The target is a bacteriocin immunity protein from Enterococcus, with this sequence: MEDKKEKLFDLIANAYNSKSYNNVEVKEGFLQDAKKIREDKPYPEIIISVYKHLSKLKAEERININEIKYLMEFIKEDYTKLSAKELRKYDIGHGAMSMPYIF

The starting binder is a nanobody, numbered sequentially along its chain: QVQLVESGGGLVQAGGSLRLSCAASGFNLLNSVEAWYRQAPGKEREWVAAITFVNGATRYADSVKGRFTISRDNAKNTVYLQMNSLKPEDTAVYYCNVSRRRYGRPTENYWGQGTQVTVSA

All structures and outcomes here are computed predictions, and none has been confirmed by experiment.

We begin with N31I, in the binder's CDR1, and it ranks worse than the starting design. The asparagine rests against target F9 and A13, whereas with isoleucine the complex cannot be placed reliably. Those neighbours are nonpolar, but a branched side chain may be the wrong shape for the space.

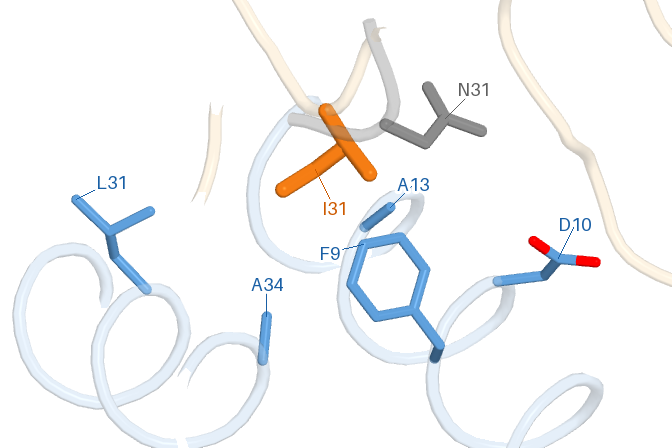
N31I beside target F9, A13 and L31, with the old side chain gray, the new one orange and target residues blue. Each close-up shows one of several predicted models, with close polar atoms joined by dashes; a bond that most other predictions lack is treated as absent in the text.

L30T+Y103D also ranks worse. In CDR1, L30 lies against target I12, A13, Y16, L31 and A34. In CDR3, Y103 reaches along target D3, E6 and K7, hydrogen bonding to D3 and, through its backbone, to D10. The mutant has no dependable pose. Threonine offers less hydrophobic surface and aspartate brings negative charge to an acidic patch, so either could be responsible.

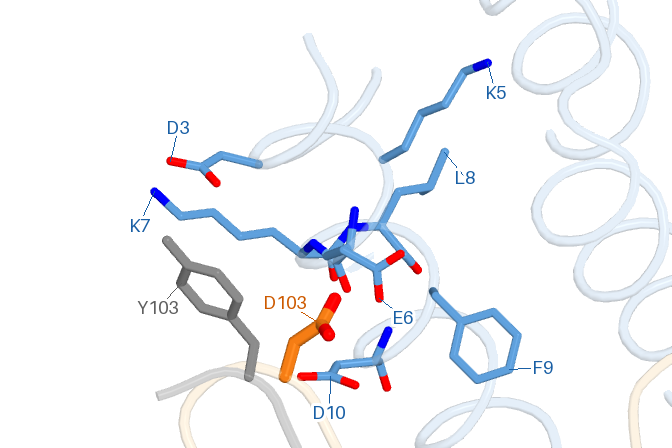
Y103D laid onto the earlier pose, near target D3, E6, K7 and D10.

With N55D, in CDR2, the design ranks far better and becomes the running best. The asparagine only grazes target K35, and the aspartate holds no consistent contact. Elsewhere, the backbone of binder L30 gains a hydrogen bond to target N17 and binder F53 meets target L31, while binder N31 leaves target F9. Attraction to the positive K35 may help seat the binder, though no salt bridge appears.

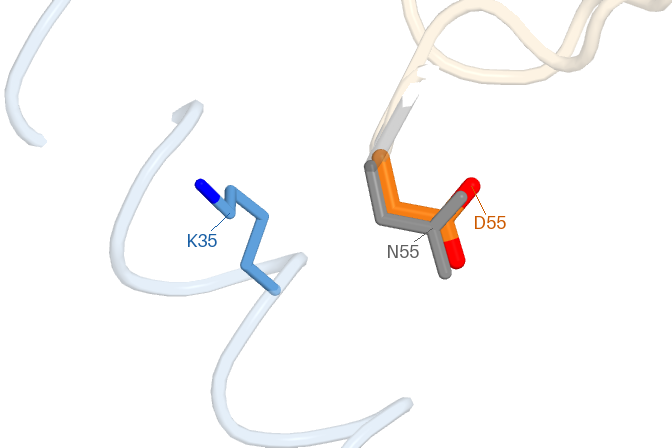
N55D beside target K35.

Y103N, built on that design, ranks far worse. The tyrosine lies on target E6 and keeps its backbone hydrogen bond to D10, while asparagine merely brushes E6. A large ring probably helps hold this part of CDR3 against the helix.

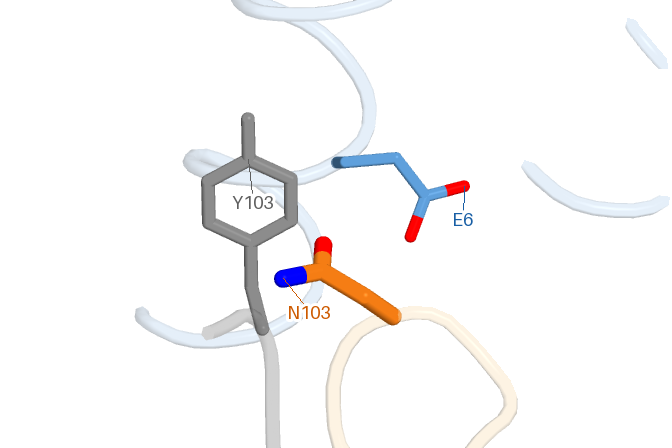
Y103N near target E6, with the old binder laid onto the new pose.

Next is F53W, in CDR2, and the ranking is again far worse. The phenylalanine sits against target Y16 and L31, and tryptophan leaves the binding arrangement uncertain. Both are aromatic, so the likely problem is fitting the larger double ring.

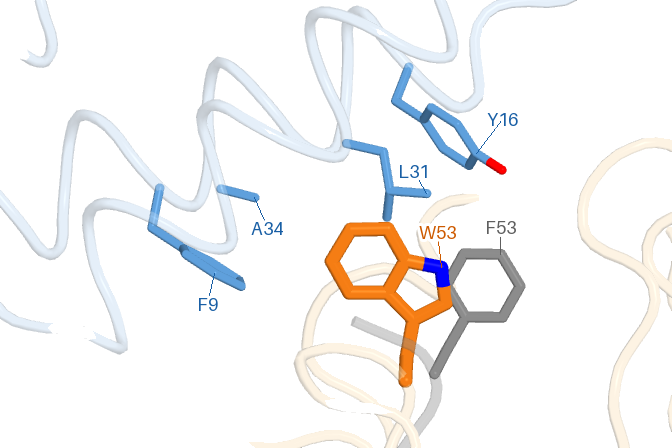
F53W among target F9, Y16, L31 and A34.

V54I+Y103F ranks far below the running best. Binder V54 touches target A34 and K35, and Y103 has its contacts with E6 and D10. Adding a carbon to one and removing a hydroxyl from the other seems modest, yet no reliable pose results. This mutant alone cannot tell us which change is costly.

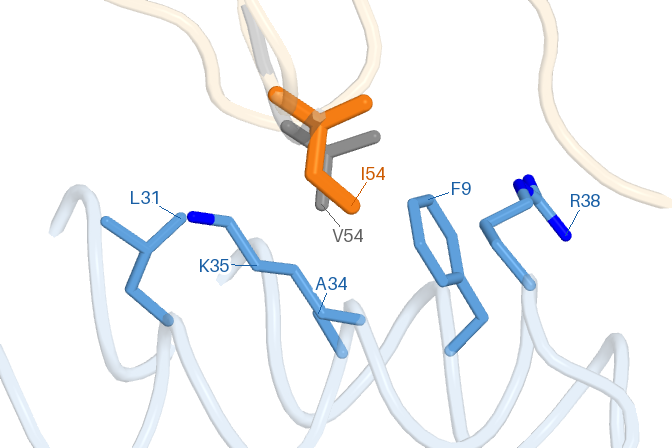
V54I near target F9, A34, K35 and R38.

N31I returns, now alongside D55, and ranks far worse. In this background the asparagine touches target A13 and hydrogen bonds to target N17. Isoleucine cannot make that side-chain bond, and the pose is once more unresolved. Taking both backgrounds together, the site seems to suit a compact polar residue.

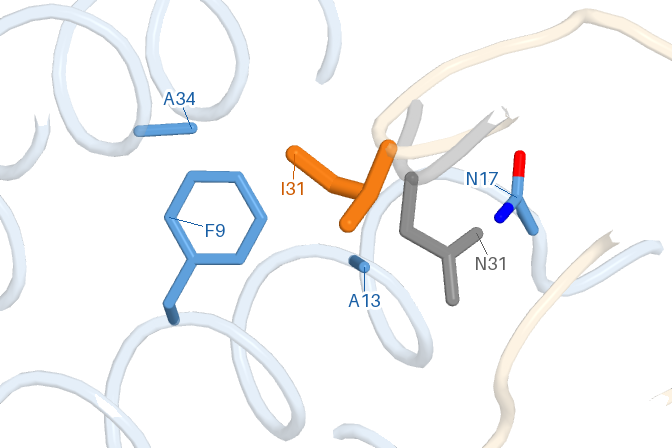
N31I beside target F9, A13 and N17.

The CDR3 change R102Y ranks better and joins D55 in the running best. Arginine makes only glancing contact with target D10, whereas tyrosine lies against it and hydrogen bonds to target N14. We might expect arginine to suit an aspartate, but a rigid ring with a polar tip appears to use this surface more fully.

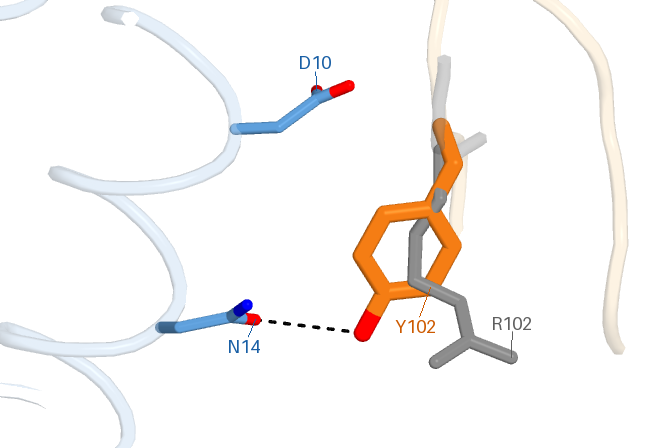
R102Y beside target D10 and N14.

For L30Y+R100H, the ranking is far worse. Binder L30 is now surrounded by target F9, A13, Y16, L31 and A34, with its backbone bonded to N17, while R100, in CDR3, only skims N17. The mutant cannot be positioned with confidence. A tyrosine crowding the leucine's hydrophobic site is plausible, although the histidine may contribute.

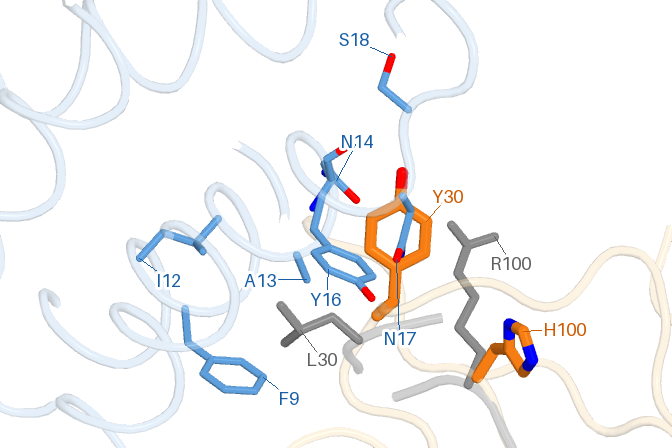
L30Y+R100H laid onto the earlier pose, near target F9, A13, Y16 and N17.

N28S, in CDR1, ranks worse. Asparagine and serine both make only marginal contact with target Y16 and N17, and binder F27 even gains a contact with target K19. The contacts do not explain the drop.

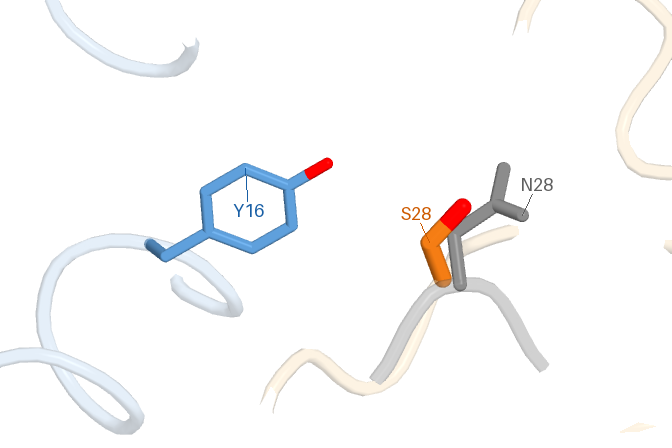
N28S beside target Y16.

The pair Y102R+N109D ranks worse as well. Restoring arginine trades the tyrosine's contact with target D10 and its hydrogen bond to N14 for light touches on both, though binder R100 picks up a bond to N14. Position 109, also in CDR3, has no lasting target contact with either residue. The result agrees with the earlier preference for tyrosine, but the added aspartate could matter too.

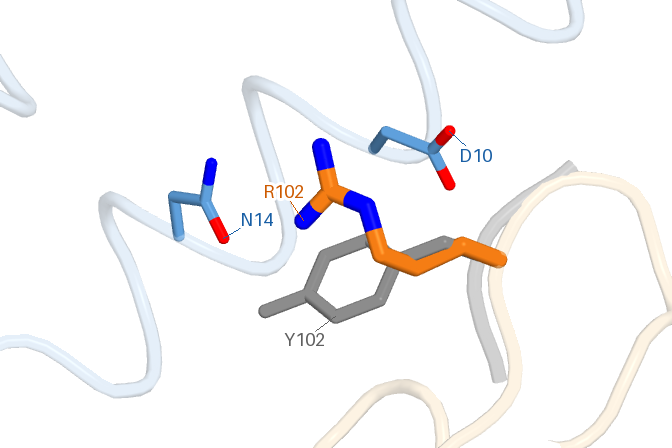
Y102R beside target D10 and N14.

L29I+Y102F comes out ranking far worse. Binder L29, in CDR1, rests on target N17, and Y102 engages D10 and N14. With both changed, there is no trustworthy pose. Phenylalanine lacks the hydroxyl for bonding to N14, and isoleucine moves a branch closer to the loop's backbone. We cannot separate their effects.

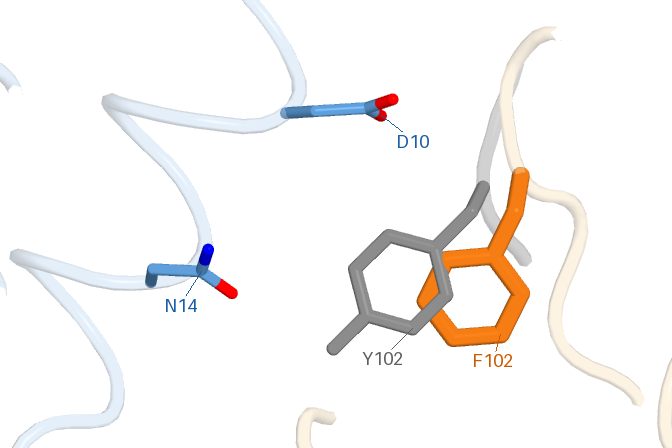
Y102F beside target D10 and N14.

On its own, Y103F ranks about the same as the running best, so it is not kept. Both rings lie along target E6 and K7, and the backbone hydrogen bond to D10 survives. The hydroxyl seems dispensable here. That points toward V54I as the trouble in the earlier pair, though the background has since changed.

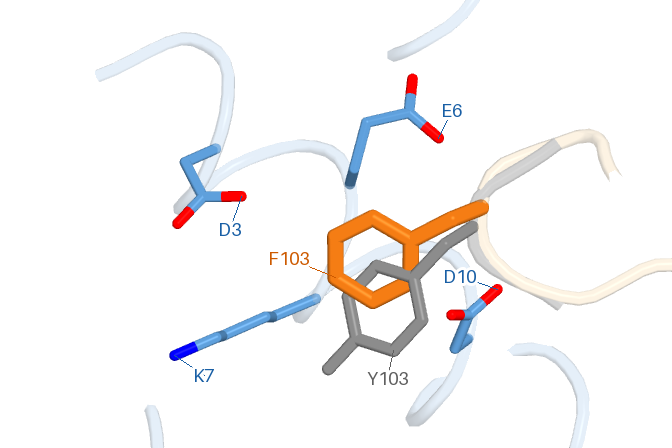
Y103F along target D3, E6, K7 and D10.

R100I ranks better and is carried forward. Arginine scarcely reaches target N17, and isoleucine makes no persistent contact at all. The differences show up further along CDR3, where Y103 regains its contact and hydrogen bond with target D3, while Y102 loses its hold on D10 and N14. The loop may be settling differently. Evidently the ranking can improve without the bond from Y102.

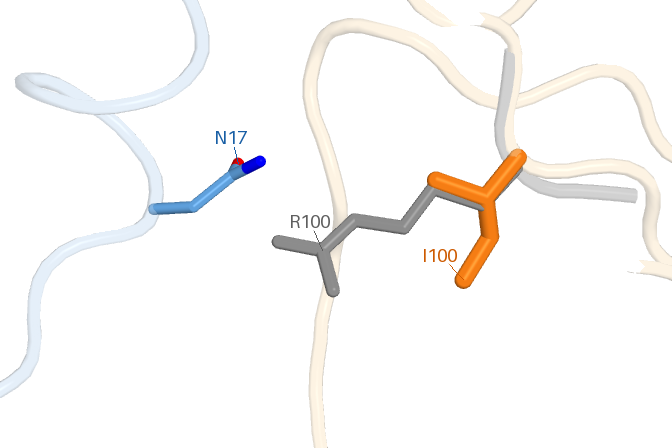
R100I near target N17.

At the neighbouring position, R101Y ranks far worse. Arginine and tyrosine each just brush target D10, but binder Y103 no longer lies against target D3. Perhaps the positive charge suits this acidic surface, or the arginine supports the loop's shape. The small difference in contacts hardly accounts for so large a drop.

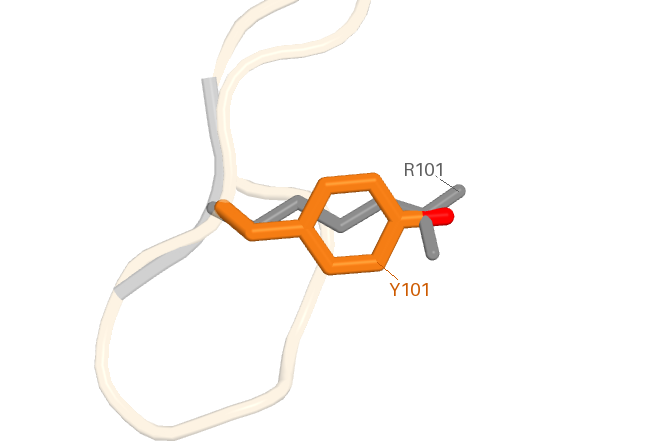
R101Y, with no target residue close enough to be drawn.

F27G+Y103F ranks better, and both changes enter the running best. In CDR1, F27 has only a faint contact with target K19, and glycine has no stable one. At 103, phenylalanine keeps the contacts with target D3 and E6 and the backbone bond to D10, but gives up K7 and the hydrogen bond to D3. Since Y103F was neutral earlier, glycine may be helping by letting CDR1 adjust. However, F27G is never tested alone, so the gain belongs to the pair.

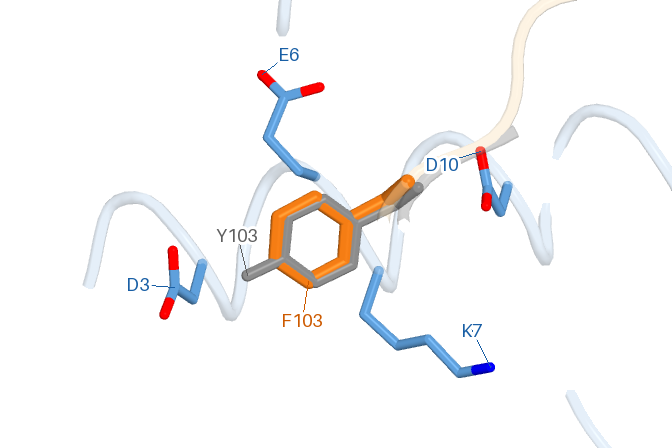
Y103F beside target D3, E6, K7 and D10.

The best design overall carries F27G+N55D+R100I+Y102 in place of R102, together with Y103F. It ranks far better than the start and has a confidently predicted interface. Its sequence is: QVQLVESGGGLVQAGGSLRLSCAASGGNLLNSVEAWYRQAPGKEREWVAAITFVDGATRYADSVKGRFTISRDNAKNTVYLQMNSLKPEDTAVYYCNVSIRYFGRPTENYWGQGTQVTVSA

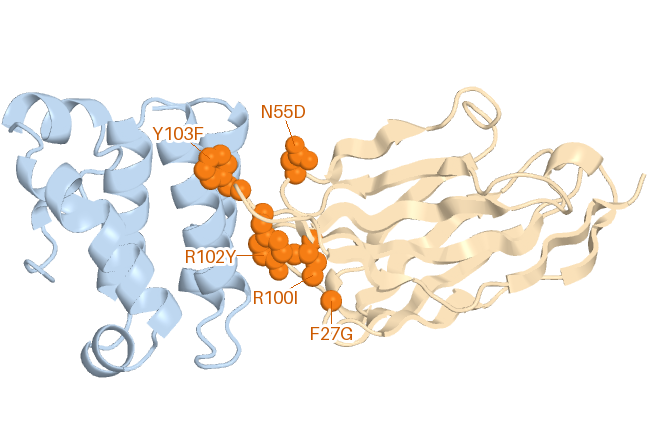
The whole final complex, with the target pale blue, the binder pale orange and the side chains that differ from the start as orange spheres.

So what does this target want? The predictions favor a close-fitting hydrophobic core against its helices. Binder L30 covers target F9, A13, Y16, L31 and A34, binder F53 meets Y16 and L31, and binder V54 meets F9, L31, A34 and K35. Beside that core, target N17 takes hydrogen bonds from binder N31 and the backbone of L30, with L29 resting against it. Position 31 does better with its small polar amide than with isoleucine.

In CDR3, the predictions favor an aromatic ring at 103, either tyrosine or phenylalanine, lying along target D3 and E6 while the backbone bonds to D10. Around the edges they favor aspartate at 55, asparagine at 28, isoleucine at 100, arginine at 101 and tyrosine at 102, with glycine at 27 supported only in combination. None of these edge residues holds a firm target contact in the final model, so their value may be indirect.

The predictions argue against a bulkier ring at 53, a small polar side chain at 103, serine at 28 and tyrosine at 101. Changes at 29, 30 and 54 also call for caution, since every mutant containing one loses its pose, although each is tested only with a second change.